# Fitting an antibody to the strands of OstA

The antibody in this study covers a surface made mostly of β-strands on OstA, the organic solvent tolerance protein from Cyanobacteriota. Valines, a proline, a leucine and a tyrosine lie there among polar and charged side chains.

The target sequence: MPYGRFRFFATALAISCSAVAVATPTFPQQMGAQQNGNGQALSVRSDIQEADSKTGIVTARGNVVIVYPARQMQATATQAQYFSRERRIVLTGNAYVLQNGNSLRAETITYLVDEGRFIAVPNDNQQVESIYYITDQ

The starting antibody Fv: VH: QITLKESGPTLVKPTQTLTLTCTFSGFSFDKDIVMLSWIRQPPGKALEWLASIWPGGNANYNPSLKSRLTVTKDTSKNQVVLTMTNMDPVDTATYYCARVQFLYFDYWGQGTLVTVSS VL: DIQMTQSPSSLSTSVGDRVTITCRASQDINRNLAWYQQKPGKAPKLLIYDASKLQSGVASRFSGSGSGTDFTFTISSLQPEDVATYFCQQGLNMPWTFGQGTKLEIK

The two are predicted to dock like this:
């Protein structure tokens, strides 16, 4: 599997059971680690994680939290999907991204990994909300 | 064993600049999925988040205080430094250094009380 | 900013009693909520994260529940060492914000 930037943390939550930590594979790709030694992987916590090796799609479901230190990014959503062949991440369900103090909220947020760019789509009849802190010189 | 310790002056006069240092050990700031943060607590009052710094050196600041705050790091010394300008008696508080793991402060220093008085 | 409001502000109860503290967020924060314990003269200690997950090394008598805007923290059977102030914290938005605290005492 040539999907080297995505770390799995699988937590199965049951009221009477401890969360089950599934062993996370180390992806072989080092694309985010080549500069100045600050190449921490993107990490995902969720209730359930599934990988489809035929499509290259990794799905995180339930209480998703993403942390990506190399991009000073954190995000939350109901679901996240990593489309490894397209190198994009789709956050669905009250998605919220915080990057370097700036925020973006929408029903669906797509993150284009190579470009570092976000695309946001609201619920019907709603608008996307963003907050940017502008630095004066 | 993860530890954080705040150091710096305990008494500052109004208008002066406060500089506090957090020295940490027991984790890798460059390799772990963490930030380091400064939080203060005025006597008898709620905690107030001031700033957080990423391993790469970028920091996020509480917007209400952003013009007065600077956070920097020295990874070779395992230190993070808070600078807060134009101190006022209302800034009297216990100042904490804390580690952020997945949105929450999982380890805290013991705190240092800073009193701002003439 | 997301405001976090706790109830009650103080509570006095007996060893062995069940303790319930509530926290309300001014907007939907999903499950991005933590609970902290702060004993007198000490730093806060993380007890509960993601609304309901117990931090490693924390006693099982502590629990949390809730989602959206309304959250509950419970001590199933109060022990003498649980005398402290308890705070909630939302992790959704910067600035990260805390509840004003609930001071817990033993009768």
């Amino acid at each position: 599997m040539p999907y080297g930037r995505f770390r799995f943390f699988a937590t199965a939550l049951a009221i009477s059971c401890s969360a089950v930590a599934v062993a996370t594979p180390t992806f072989p790709q080092q694309m985010g680690a080549q500069q100045n030694g600050n190449g921490q992987a993107l990490s995902v916590r969720s209730d359930i994680q599934e990988a489809d090796s035929k499509t290259g799609i990794v799905t995180a479901r339930g209480n998703v939290v993403i942390v990506y230190p190399a991009r000073q990014m954190q995000a939350t959503a109901t679901q996240a999907q990593y489309f490894s062949r397209e190198r994009r991440i789709v956050l669905t369900g009250n998605a919220y991204v915080l990057q370097n103090g700036n925020s973006l909220r929408a029903e669906t947020i797509t993150y284009l990994v190579d470009e570092g760019r976000f695309i946001a789509v609201p619920n019907d009849n709603q608008q996307v909300e963003s907050i940017y802190y502008i630095t004066d010189q | 064993q993860i530890t954080l310790k705040e150091s710096g002056p305990t008494l500052v006069k109004p208008t002066q600049t406060l500089t506090l240092t957090c020295t940490f050990s027991g984790f890798s700031f460059d390799k772990d999925i963490v930030m380091l943060s400064w939080i203060r607590q005025p006597p008898g009052k709620a905690l107030e988040w001031l700033a957080s710094i990423w391993p790469g050196g970028n920091a996020n600041y509480n917007p209400s205080l952003k013009s007065r705050l600077t956070v920097t790091k020295d990874t070779s010394k395992n230190q993070v430094v808070l600078t807060m300008t134009n101190m006022d008696p209302v800034d009297t508080a216990t100042y904490y250094c804390a580690r952020v793991q997945f949105l929450y402060f999982d380890y805290w220093g013991q705190g240092t009380l800073v009193t701002v008085s003439s | 900013d997301i405001q976090m409001t706790q109830s009650p502000s103080s509570l006095s109860t007996s060893v062995g009693d069940r303790v319930t503290i509530t926290c309300r967020a001014s907007q939907d924060i999903n499950r991005n909520l933590a609970w902290y314990q702060q004993k007198p003269g000490k730093a806060p200690k993380l007890l509960i994260y993601d609304a309901s997950k117990l931090q490693s090394g924390v006693a099982s008598r502590f629990s949390g529940s809730g989602s959206g805007t309304d959250f509950t923290f419970t001590i199933s059977s109060l022990q003498p060492e649980d005398v402290a102030t308890y705070f909630c914290q939302q992790g959704l938005n910067m600035p990260w914000t805390f509840g004003q605290g609930t001071k817990l005492e033993i009768k």

HC and LC mark the antibody's heavy and light chains, and numbering is sequential along each chain. Each variant is compared with the working design, the best so far. All structures and outcomes are computed, not measured in the lab.

## 1. What do HC D32L and P55L do?

Together they lower predicted affinity. In the starting design, HC Asp32 makes a backbone hydrogen bond to target Gln40, which HC Pro55 only grazes. Two leucines may suit this polar spot poorly, but the model cannot place the variant reliably.

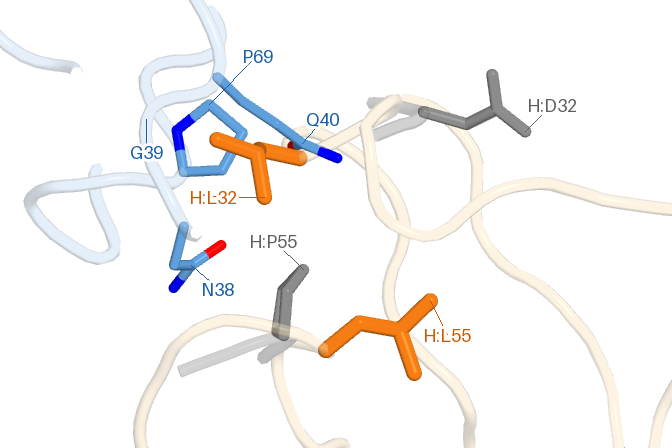
HC D32L and P55L are laid onto the earlier pose, with old side chains gray, new ones orange, and target Asn38, Gly39, Gln40 and Pro69 blue. These views use one predicted model apiece and draw its polar contacts as dashes; a bond that most other predictions lack is treated as absent in the text.

## 2. What about HC D32E with P55L?

This pair also comes out behind in the prediction. Glutamate keeps the charge of HC Asp32, yet no dependable pose emerges. Lost charge therefore cannot explain both results, and removing the rigid HC Pro55 is a possible common cause.

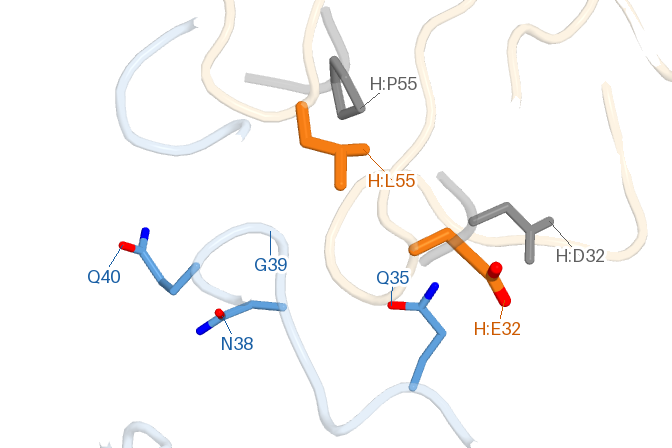
HC D32E and P55L appear with target Gln35, Asn38, Gly39 and Gln40.

## 3. How do HC D30L and P55L fare?

They are expected to hurt. HC Asp30 also makes a backbone hydrogen bond to target Gln40, and the leucines' contacts are uncertain. All three variants share HC P55L, which makes it a suspect, though none tests it alone.

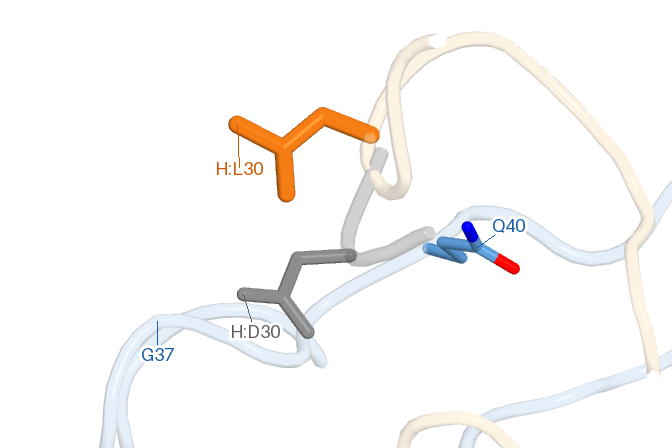
HC D30L is overlaid on the earlier pose near target Gly37 and Gln40.

## 4. What happens with HC F102L?

Predicted affinity is lower. HC Phe102, in CDR-H3, rests against target Ser43, Arg45, Val65 and Val67. Leucine gives no trustworthy pose. It is still hydrophobic, so the patch probably needs the ring's broad, flat surface.

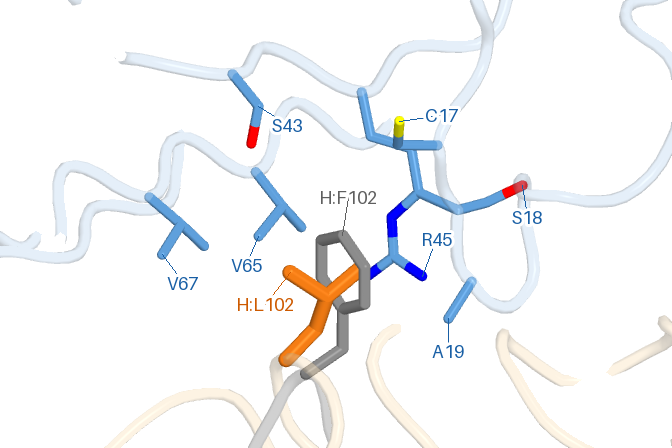
HC F102L is shown with target residues including Ser43, Arg45, Val65 and Val67.

## 5. What comes of HC I33A and L103F?

The variant is less likely to bind, by the model. HC Ile33 covers target Ser43, Val67 and Pro69, while HC Leu103 meets target Val65 and Gln74. Alanine may leave a gap or phenylalanine may crowd its neighbors, but the new arrangement is unresolved.

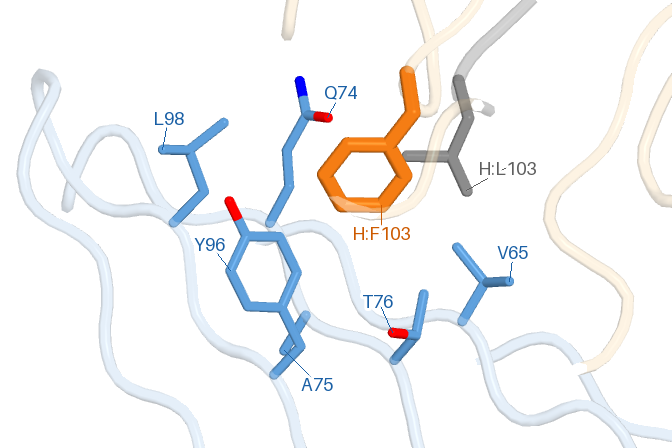
HC L103F appears with target residues including Val65, Gln74 and Tyr96.

## 6. How do HC I33R and Y104R compare?

They are predicted to be deleterious. HC Ile33 lies on a partly hydrophobic patch, and HC Tyr104 brushes target Arg45. Arginines could bury one charge and set another beside a like charge, though there is no reliable pose to confirm either.

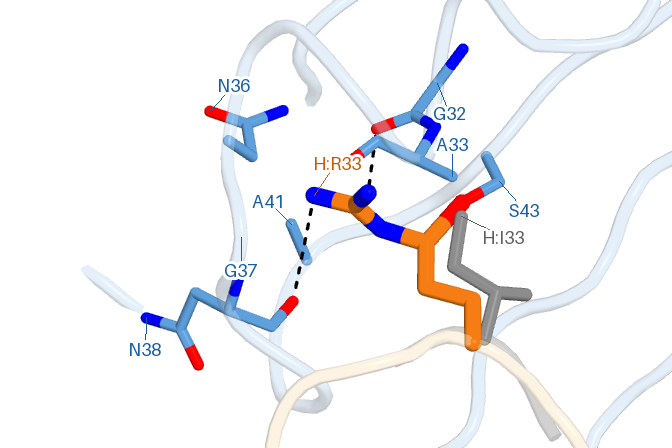
HC I33R is drawn with target residues including Asn38, Ala41 and Ser43.

## 7. What follows from HC L103N and LC Q27D?

The pair falls behind in the prediction, with its placement in doubt. Asparagine puts a polar amide where HC Leu103 meets target Val65, plausibly weakening the packing. LC Gln27 only skims target Arg105, and any attraction from the new aspartate evidently does not compensate.

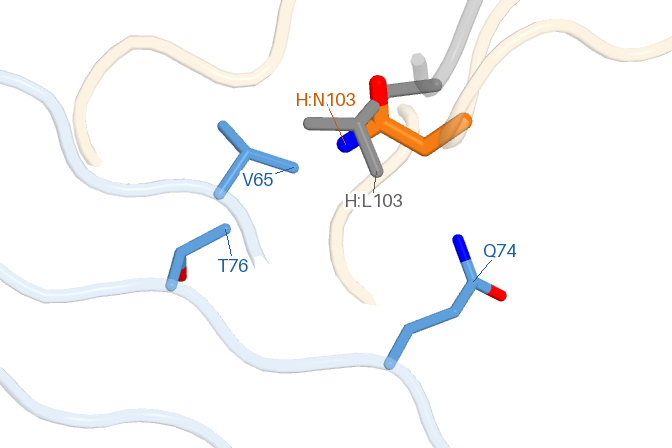
HC L103N is shown with target Val65, Gln74 and Thr76.

## 8. What do HC I33T and LC Y49R change?

Predicted affinity drops, and the new contacts cannot be assigned. Threonine keeps the branched shape of HC Ile33 but is smaller and more polar. The framework residue LC Tyr49 leans on target Arg45, so an arginine there could introduce repulsion.

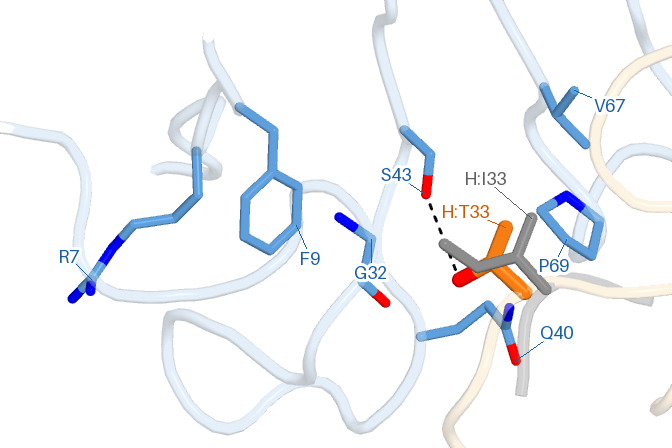
HC I33T appears with target residues including Ser43, Val67 and Pro69.

## 9. What about HC P55H with LC D50Q?

This combination is expected to hurt. Glutamine removes the charge behind LC Asp50's salt bridge to target Arg45, while histidine replaces HC Pro55 near target Gln40. Either could be responsible, and the model finds no convincing pose.

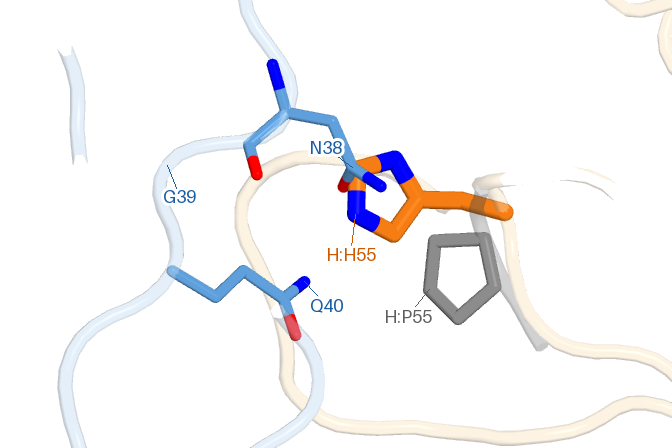
HC P55H is laid onto the earlier pose beside target Asn38, Gly39 and Gln40.

## 10. What does HC A59T do?

It makes binding less likely, by the model. HC Ala59, in CDR-H2, has no consistent contact with the target, and the threonine variant cannot be placed with confidence. The contacts do not explain this result.

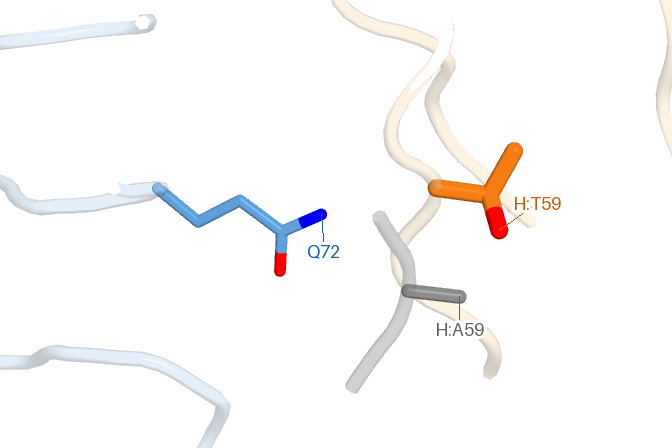
HC A59T is shown with target Gln72.

## 11. How do HC I33T and LC R31S fare?

Predicted affinity is higher, and both replacements enter the working design. HC Thr33 keeps isoleucine's packing against target Ser43, Val67 and Pro69, whereas LC Ser31 gives up most of arginine's contact with target Asn63.

Elsewhere, HC Lys31 gains a backbone hydrogen bond to target Arg7, HC Phe102 reaches target Phe9, and LC Asn30 hydrogen-bonds to target Asn94. HC Pro63 leaves target Tyr133. Neither replacement can take sole credit, but the result suggests that LC Y49R was the liability in variant 8.

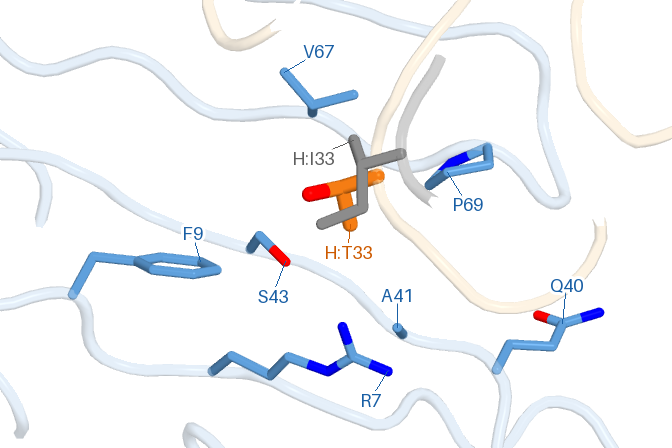
HC I33T is drawn with target residues including Arg7, Ser43, Val67 and Pro69.

## 12. What happens with LC S31R and N32T?

The pair is predicted to be beneficial, and both are carried forward. The restored LC Arg31 hydrogen-bonds to target Asn63, which serine hardly reached. LC Thr32 packs against target Thr76, where asparagine made only glancing contact.

This closer fit of CDR-L1 seems to outweigh losing the recently gained contacts with target Arg7 and Phe9, although the two contributions cannot be separated.

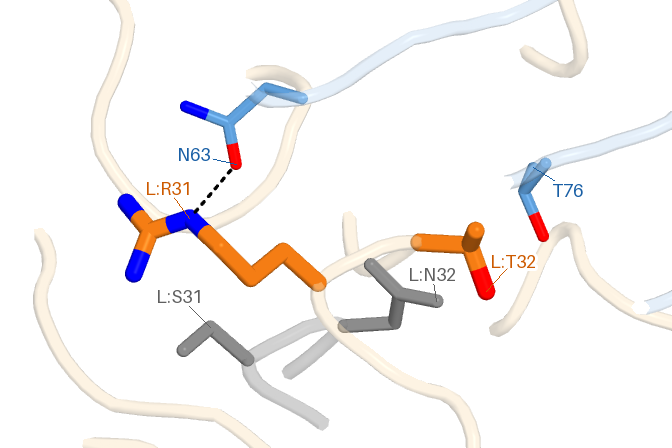
LC S31R and N32T appear with target Asn63 and Thr76.

## 13. What is the effect of LC D28N?

Predicted affinity is far lower. In the working design, LC Asp28 hydrogen-bonds to target Asn94 and holds target Arg105 through a salt bridge and a backbone hydrogen bond. Asparagine, similar in shape but neutral, retains only a faint touch on Asn94.

The pose also shifts. HC Trp54 moves off target Val67 onto Met73, Gln74 and Leu98, and HC Thr33 loses its packing and hydrogen bond with target Ser43. The charge pair probably helps position the whole antibody, and the aspartate stays.

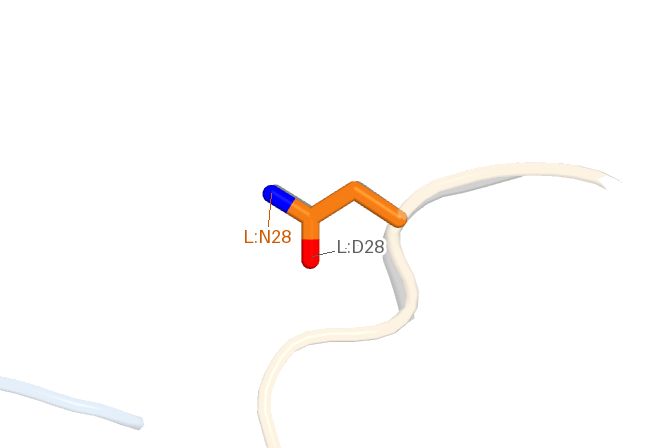
LC D28N is shown with the old binder laid onto the new pose and no target residue close enough to draw.

## 14. How does HC L103G compare?

It comes out far behind in the prediction, with no credible pose. Glycine removes the side chain that rests on target Val65 and Gln74, and may loosen CDR-H3. Phenylalanine and asparagine also appeared in losing variants, which is consistent with a preference for a medium-sized hydrophobic group.

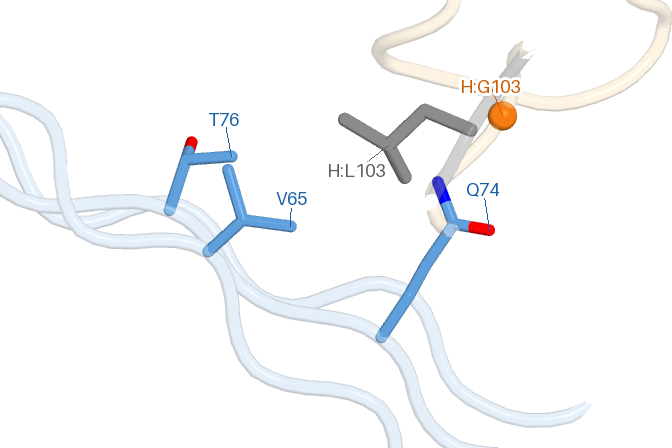
HC L103G is overlaid on the earlier pose with target Val65, Gln74 and Thr76.

## 15. What comes of HC F102L and LC N93F?

The variant is much less likely to bind, by the model, and its contacts are unclear. In the working design, HC Phe102 spans target Ser43, Val44, Arg45, Val65 and Val67, with a backbone hydrogen bond to Arg45. LC Asn93 packs against target Tyr96 and hydrogen-bonds to it.

HC F102L was already unfavorable alone. The side chain of LC Phe93 cannot make asparagine's hydrogen bond, which may add to the cost.

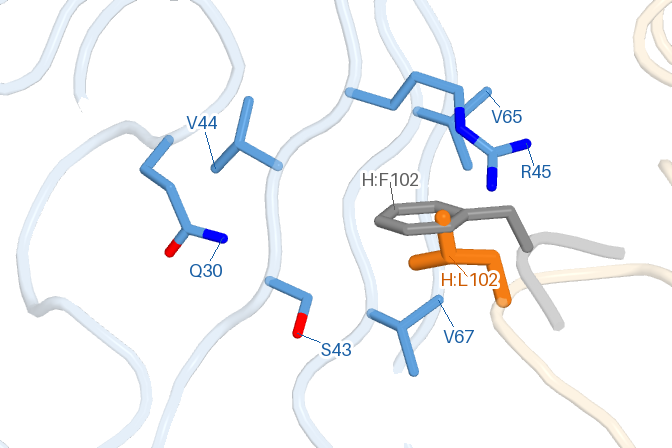
HC F102L appears with target residues including Ser43, Val44, Arg45, Val65 and Val67.

## 16. What does HC Q101Y do?

It is expected to help, and it joins the working design. HC Gln101 has no lasting target contact, whereas tyrosine lies against target Arg5 and hydrogen-bonds to it. A flat ring with a hydroxyl plausibly suits arginine by offering both a packing surface and a polar partner.

HC Asp30 also gains a backbone-to-backbone hydrogen bond with target Gly39, and LC Asn30 settles against target Asn94.

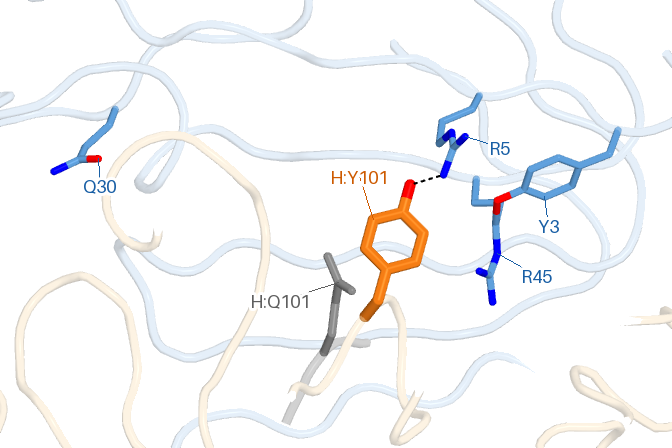
HC Q101Y is drawn with target Tyr3, Arg5, Gln30 and Arg45.

## What this surface wants from a binder

Variant 16 is the best design overall and comes out far ahead of the start in the prediction, with a confidently modelled interface. It carries HC I33T, HC Q101Y and LC N32T.

Its sequence: VH: QITLKESGPTLVKPTQTLTLTCTFSGFSFDKDTVMLSWIRQPPGKALEWLASIWPGGNANYNPSLKSRLTVTKDTSKNQVVLTMTNMDPVDTATYYCARVYFLYFDYWGQGTLVTVSS VL: DIQMTQSPSSLSTSVGDRVTITCRASQDINRTLAWYQQKPGKAPKLLIYDASKLQSGVASRFSGSGSGTDFTFTISSLQPEDVATYFCQQGLNMPWTFGQGTKLEIK

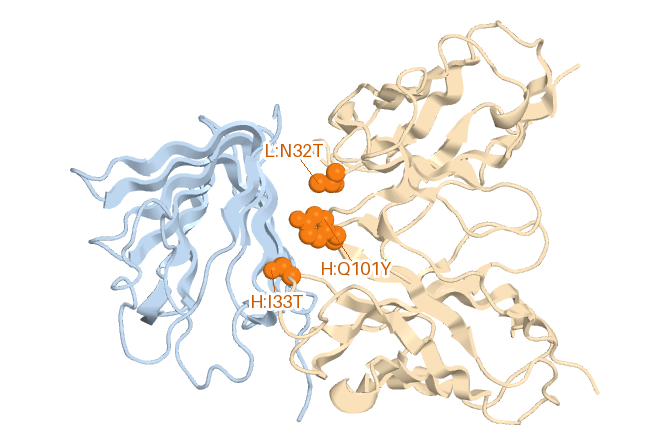
The final complex shows the target in pale blue and the binder in pale orange, with side chains that differ from the start as orange spheres.

The predictions favor a hydrophobic center, with aromatic HC Phe102 over target Val65 and Val67 and medium-sized HC Leu103 beside it. Around that center they favor side chains that both pack and hydrogen-bond: HC Thr33 at target Ser43, HC Tyr101 at target Arg5 and LC Asn93 at target Tyr96. Compact LC Thr32 fits target Thr76, alongside LC Arg31 at target Asn63.

Acidic partners for the target's arginines are favored too, most clearly LC Asp28 at target Arg105 and, less certainly, LC Asp50 at target Arg45. The predictions argue against neutralizing those acids, shrinking the hydrophobic center or introducing HC A59T. On the weaker evidence of paired replacements, they also discourage replacing HC Pro55 or adding positive charge near target Arg45.